The target is dUTP diphosphatase from Clostridia.

Target sequence: MENRVKVYINVRGEGRIPQYASKHAAGCDLFATMDMVIRPGETKIMPLDFSMAADTDLEAQIRPRSGLSLRTQLRIPNSPGTVDSDYRDTVGVILQNTYNIANLPYQIAADPGLLDELKDNYEEVDLGTYLARHCGITVPGEAAPAVMSQKLYIDKQGNPYGTIYIKKGERIAQMIFCEYKQAEFIPHPDPRSIGEDRGGGFGHTGSK

Starting minibinder sequence: MTRQQQIDVVEYLRDELGQYANSMDAYQAAIDKHPEGSPDRIALEAAYAYIKSQYDKTYDLRLKNVAMLQ

Here is the predicted structure of the unmutated complex.
């Protein structure tokens, strides 16, 4: 099963040539080119510092790694991220931290050691103070007392619990190459009359 | 989980409930200053409802954890 296609790649800066972990791997590993901090709710682009061209009409799809998706709240929101066959600029990975702080009480109940870690390694800060320090936001008017009564935990780097730290060289995504076809759309009054018709429609249930 | 860890979790959840209750009181006070149906009141009522939902979920979670202490 050594059916491979040529993909020309130019690596610059801190980029690395993608690597297949095994002979039969469908995806090649993509490597972070820099350290990156992604706070809960943030979306950032990790540049891969390479560009590529294939001999055939292939799309590249950027997909998450299953282990990273299981262990963390890091997501690739546009997955599968399409890289068109004629795209020649540097490739990047869109990364989103989907951590929701509302989950923290459940995490603590499930793993009480987390509470010890928070007490030992984090500062408890009210939400209003955090917003002022880190976002330049002063909560106006009548909502201020409610916001000031809410707390979060800030690590030694000044970031809230749930922040994801990516290290340069870390495998952050994978990429696969797929053949694709572009459609020619031809208006037709009755597609049921063309070829084989399976019958049934969307959500079709219980007709007369 | 040690017994002390279980006690610490229950105390943490109690403190969280206190924080939610204080937020609800503050939102209620703000709600009371606005006419029924006004845009500001509607937004404050939505914030109250969200915090009330978190309070109720955390309350149930605390009851379960208290039960484990026997």

All structures and binding effects here are model predictions, and experiments could show something different.

## Variant 1: D8E and A30H

With D8E and A30H together in the binder's first helix, computed binding goes down. D8 lies near the like-charged target D116, and A30 rests against target E142. The variant cannot be placed reliably, so neither the retained negative charge nor the added bulk can be singled out. The starting design remains the reference.

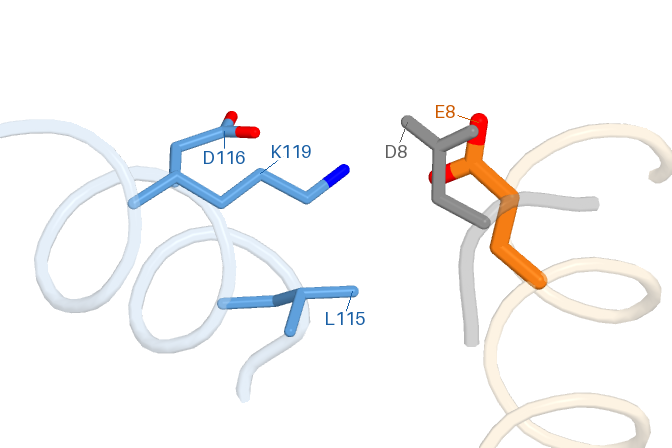
D8E beside target L115, D116 and K119, with the old side chain gray, the new one orange and target residues blue. Only one of the repeated predictions is pictured each time, with dashes for its possible hydrogen bonds; the description keeps to bonds found in a majority of the models.

## Variant 2: M1R and K57G

Pairing M1R with K57G raises computed binding. At the binder's N-terminus, arginine keeps methionine's contact with target P112 and adds a hydrogen bond to the target backbone at A109. Position 57, in the second helix, only grazes target Y106 before and after. The new bond is a plausible cause, though not isolated. Both replacements enter the reference.

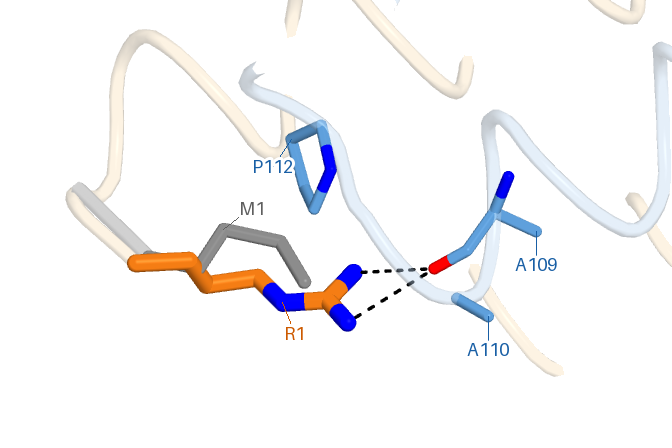
M1R with target A109, A110 and P112.

## Variant 3: E16D

Computed binding drops sharply with E16D. In the first helix, E16 makes only marginal contact with target P105, and the aspartate variant has no dependable bound structure. So faint a contact does not explain so large a loss.

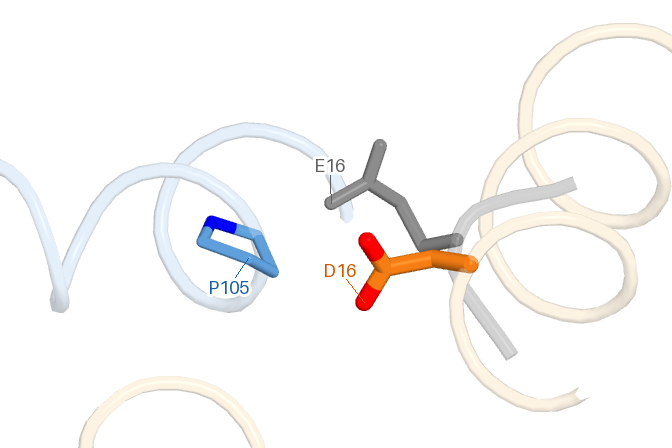
E16D near target P105.

## Variant 4: A26R

A26R sends computed binding far down. This first-helix alanine fits against target P145 and A146, whereas the arginine variant finds no convincing placement. The site probably has too little room for a long, charged side chain.

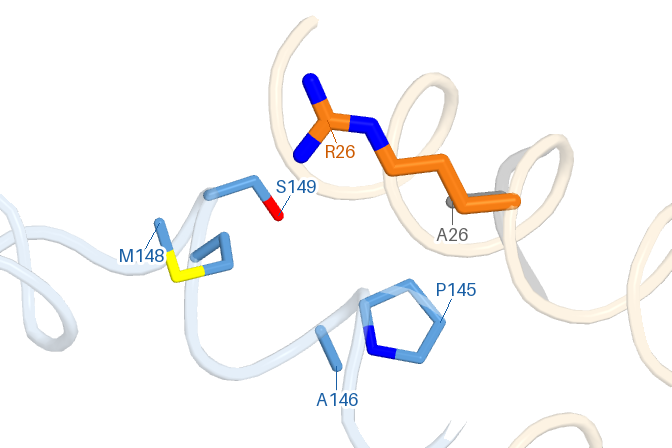
A26R with target P145, A146, M148 and S149.

## Variant 5: T58V

Computed binding goes up with T58V, which joins the reference. Threonine in the second helix hardly reaches target P105 and Y106, while valine packs against P105. Exchanging a hydroxyl for a methyl group at nearly constant size likely suits the nonpolar proline ring.

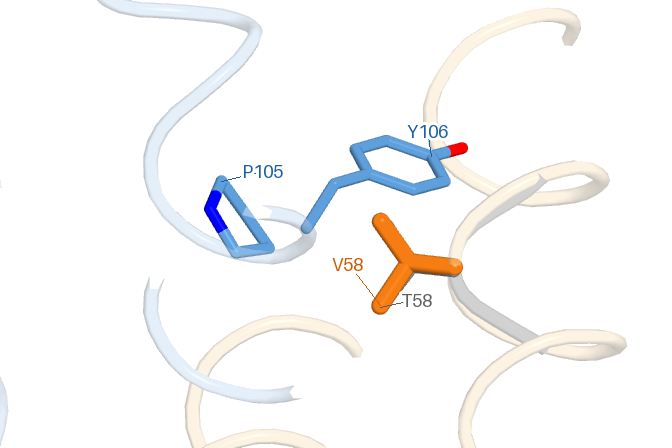
T58V beside target P105 and Y106.

## Variant 6: H34Y

H34Y leaves computed binding about level. Histidine in the binder's loop both touches and hydrogen-bonds to target E142, which tyrosine only brushes. Binder K33 gains packing and a salt bridge with that glutamate, perhaps offsetting the loss. The reference keeps H34.

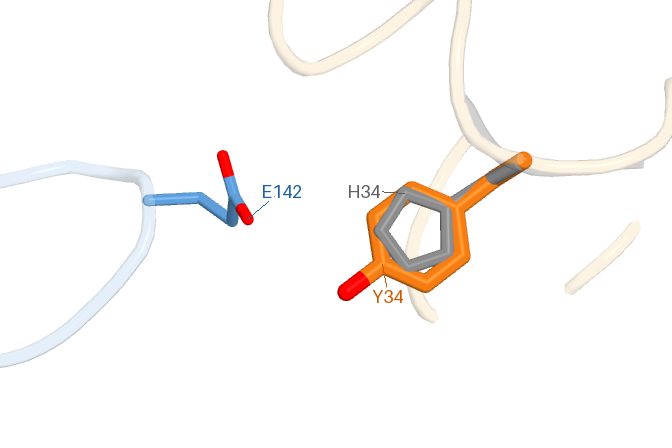
H34Y near target E142.

## Variant 7: L44Y

With L44Y, computed binding rises. Leucine in the second helix scarcely meets target E142, but the longer tyrosine lies against it and donates a hydrogen bond. This apparently outweighs two costs: binder D40 now sits near the like-charged E142, and binder S23 loses its hydrogen bond to target S149. Y44 is carried forward.

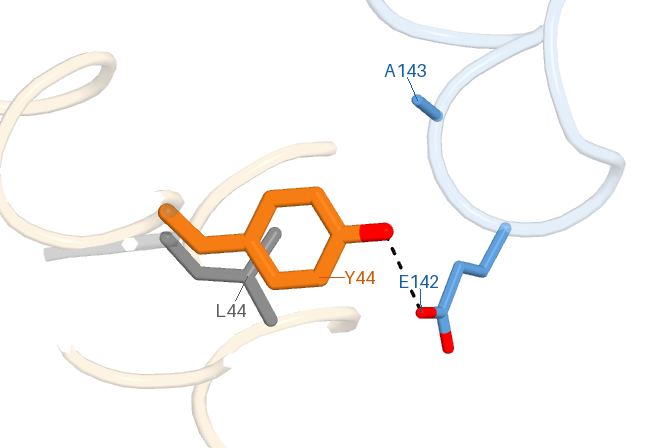
L44Y with target E142 and A143.

## Variant 8: A26L

A26L lowers computed binding. Leucine contacts target P145 and A146 as alanine does, but its surroundings change. Binder Y27 gains contact with target A143 and binder D40 is no longer near target E142, while binder S23 and H34 lose their packing against A146 and E142, respectively. The extra bulk may shift this end of the binder.

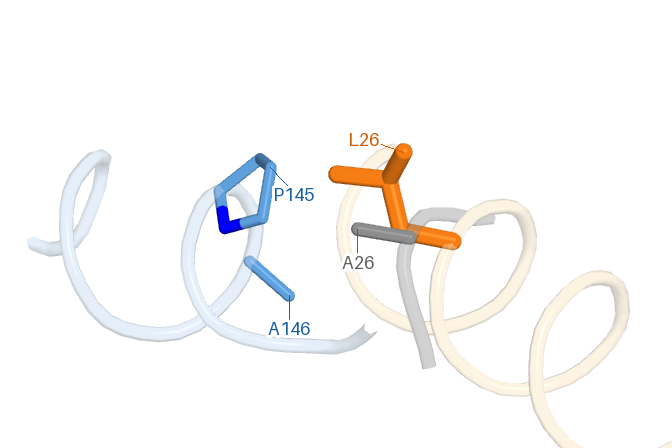
A26L beside target P145 and A146.

## Variant 9: Q5E and V58I

Computed binding holds roughly steady with Q5E and V58I, and neither is kept. Position 5, in the first helix, still meets target P112, and position 58 still meets target P105. Binder D8 is no longer close to target D116, but any relief of repulsion brings no net gain.

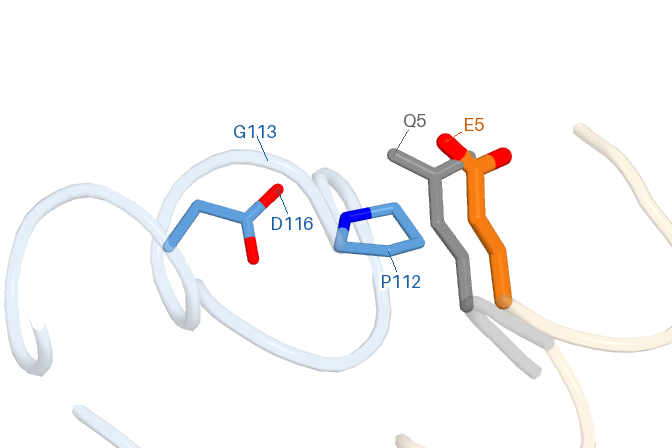
Q5E with target P112, G113 and D116.

## Variant 10: L61F

L61F brings a steep fall in computed binding. From the second helix, leucine nestles among target P105, Y106 and A109. With phenylalanine, the bound arrangement becomes uncertain. Both side chains are hydrophobic, which suggests that the larger, rigid ring has an unsuitable shape for this site.

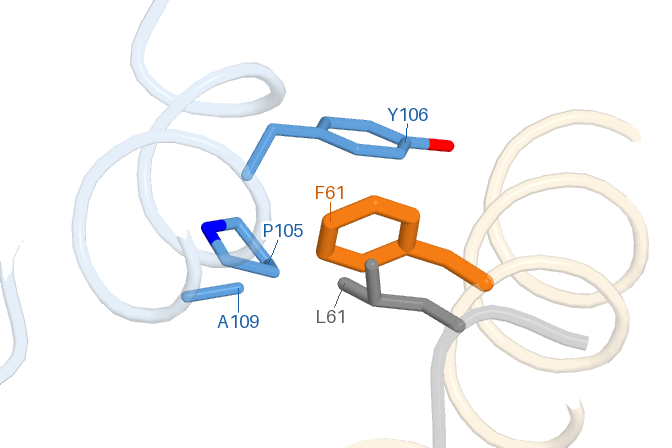
L61F with target P105, Y106 and A109.

## Variant 11: R1W and Q5N

Computed binding goes down when R1W is combined with Q5N. Tryptophan spreads over target A109, A110 and P112 but gives up arginine's hydrogen bond to the A109 backbone. Asparagine keeps glutamine's contact with P112, and the like-charge pairing of binder D8 with target D116 disappears. Broader packing may not repay the lost bond, although Q5N could also contribute.

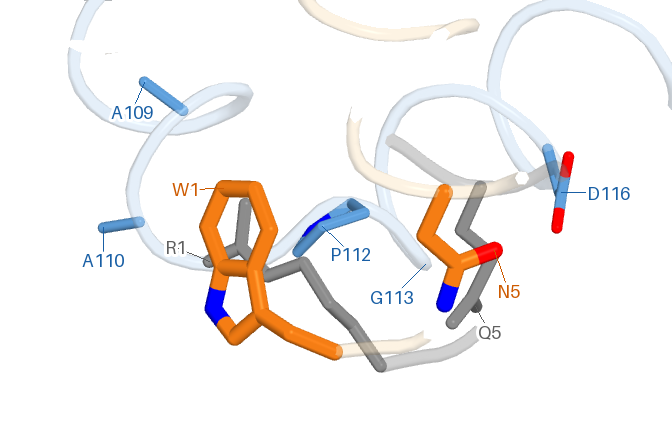
R1W and Q5N with target A109, A110, P112, G113 and D116.

## Variant 12: V58I

On its own, V58I leaves computed binding essentially unchanged, so valine stays. Both side chains rest on target P105, and the extra carbon gains no new partner. This also suggests that Q5E is close to neutral in variant 9.

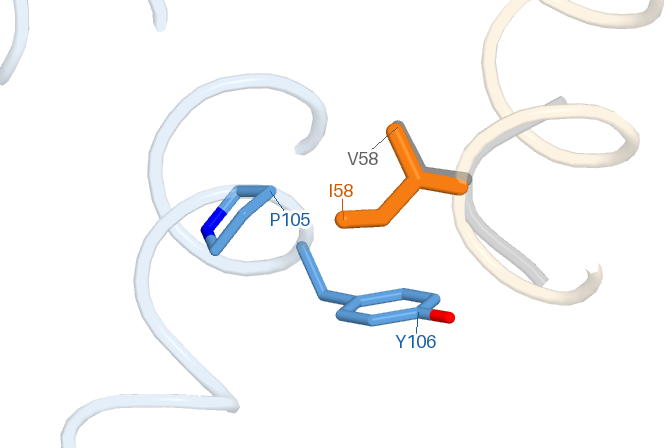
V58I beside target P105 and Y106.

## Variant 13: A26K

Computed binding declines with A26K. Lysine retains alanine's contacts with target P145 and A146, and binder D40 is no longer near target E142, so the contacts show no obvious penalty. Since arginine, leucine and lysine all fall short of alanine, size is a likelier common cause than charge.

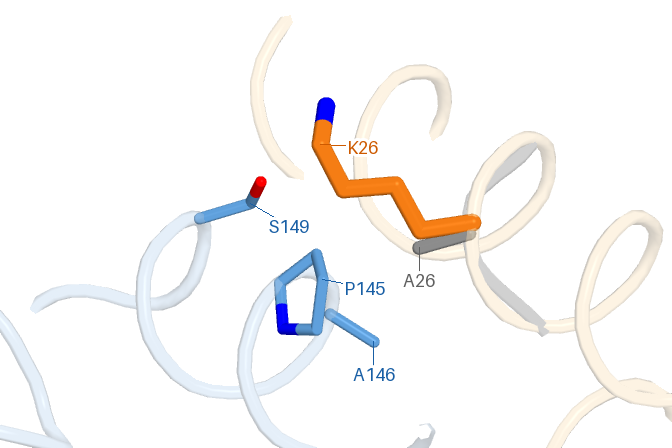
A26K with target P145, A146 and S149.

## Variant 14: H34R and Q54L

Together, H34R and Q54L hardly move computed binding. Salt bridges from binder R34 and K33 to target E142 replace histidine's hydrogen bond and packing. In the second helix, L54 packs against target A102, which glutamine only skims, and binder D40 is no longer near E142. However, binder Y44 loses both its bond and its packing with E142, which may cancel these gains. The reference is unchanged.

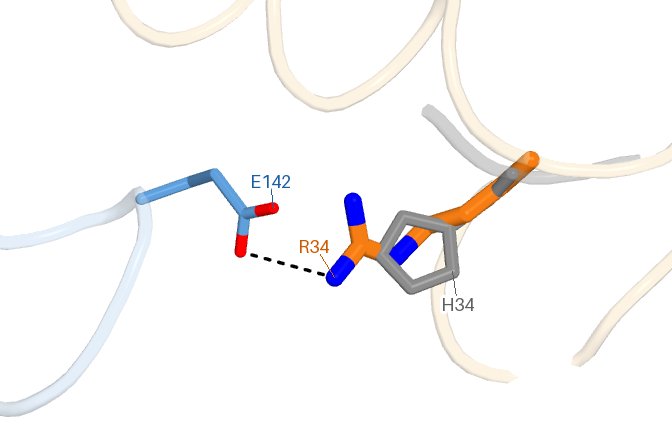
H34R near target E142.

## Variant 15: D8N and E16K

Computed binding goes up with D8N and E16K, and both enter the reference. Asparagine removes the like charge beside target D116 and lightly touches target L115, D116 and K119. Lysine grazes target P105, as glutamate does, and also Q150 and K151. Binder V9 and V58 gain packing against target I108 and Y106, respectively. Reduced repulsion and closer packing may explain the rise, but neither replacement is tested alone.

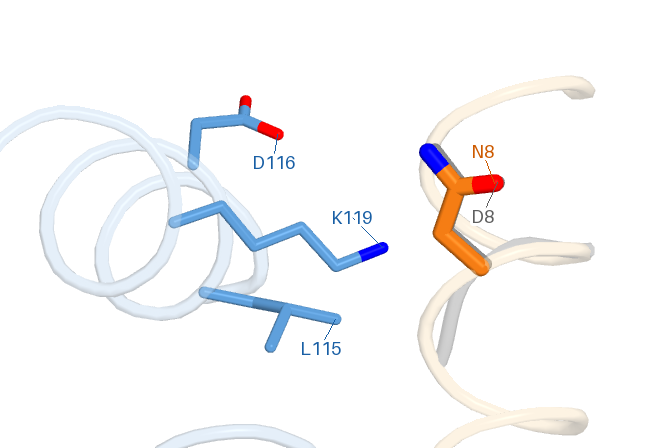
D8N beside target L115, D116 and K119.

## Variant 16: Q5W and K16L

Combining Q5W and K16L takes computed binding down. Tryptophan covers target P112 and G113 but lacks glutamine's hydrogen bond to target D116, while leucine firms up the contact with target P105. Binder R1 loses its hold on target A109 and P112, and binder V58 no longer packs against target Y106. The bulky ring may displace R1, though the two replacements cannot be separated.

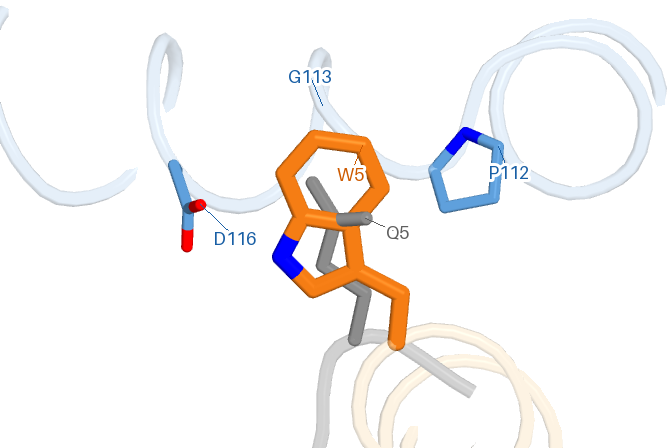
Q5W with target P112, G113 and D116.

## Variant 17: Y20S

Computed binding falls a long way with Y20S. This first-helix tyrosine lies against target Q150, and the serine variant yields no trustworthy complex. Serine is probably too small to supply the surface that the ring provides.

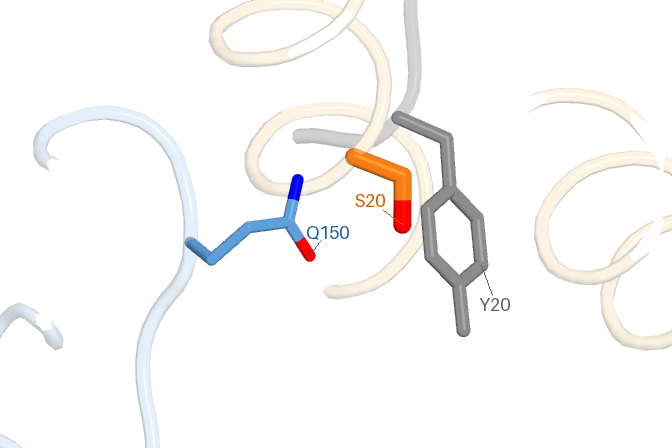
Y20S near target Q150, with the variant laid onto the reference's pose.

## The final design

The best design overall is variant 15, which carries M1R, D8N, E16K, L44Y, K57G and T58V. Its computed binding is far above that of the start, and its interface is predicted with confidence.

Final sequence: RTRQQQINVVEYLRDKLGQYANSMDAYQAAIDKHPEGSPDRIAYEAAYAYIKSQYDGVYDLRLKNVAMLQ

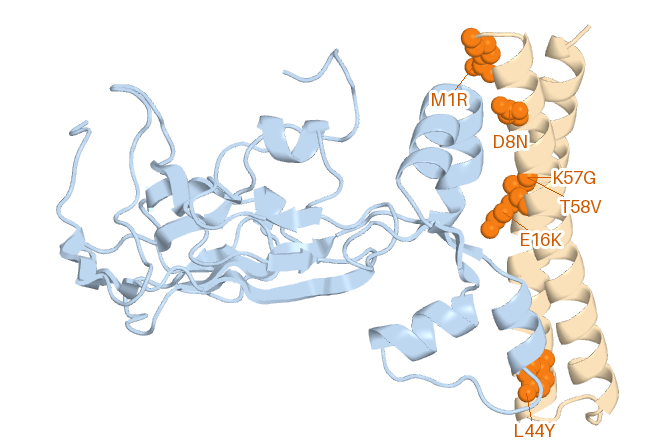
The whole final complex, with the target pale blue, the binder pale orange and side chains that differ from the start as orange spheres.

## What the predictions favor

The predictions favor well-fitted nonpolar side chains against the target's helical surface from P105 to L115, supplied by binder V9, Y12, L13, V58 and L61. Valine or isoleucine suits position 58, and leucine suits 61. At the edge of this patch, binder R1 and Q5 hydrogen-bond to the target's A109 backbone and D116, respectively. Neutral N8 with positive K16 is preferred to the acidic pair.

On the target stretch from E142 to K151, the modelled interface uses hydrogen bonds from binder Q19 and S23, the rings of Y20 and Y27, and a small alanine at 26. Binder H34 and Y44 meet target E142. Tyrosine is preferred to leucine at 44, while position 34 tolerates change, and the variants that add salt bridges to E142 show no net gain.

The predictions argue most clearly against enlarging binder A26, putting phenylalanine at 61, shrinking Y20 to serine or placing aspartate at 16. Tryptophan at 1 or 5, and glutamate at 8 with histidine at 30, also look unfavorable, though that evidence comes only from paired replacements.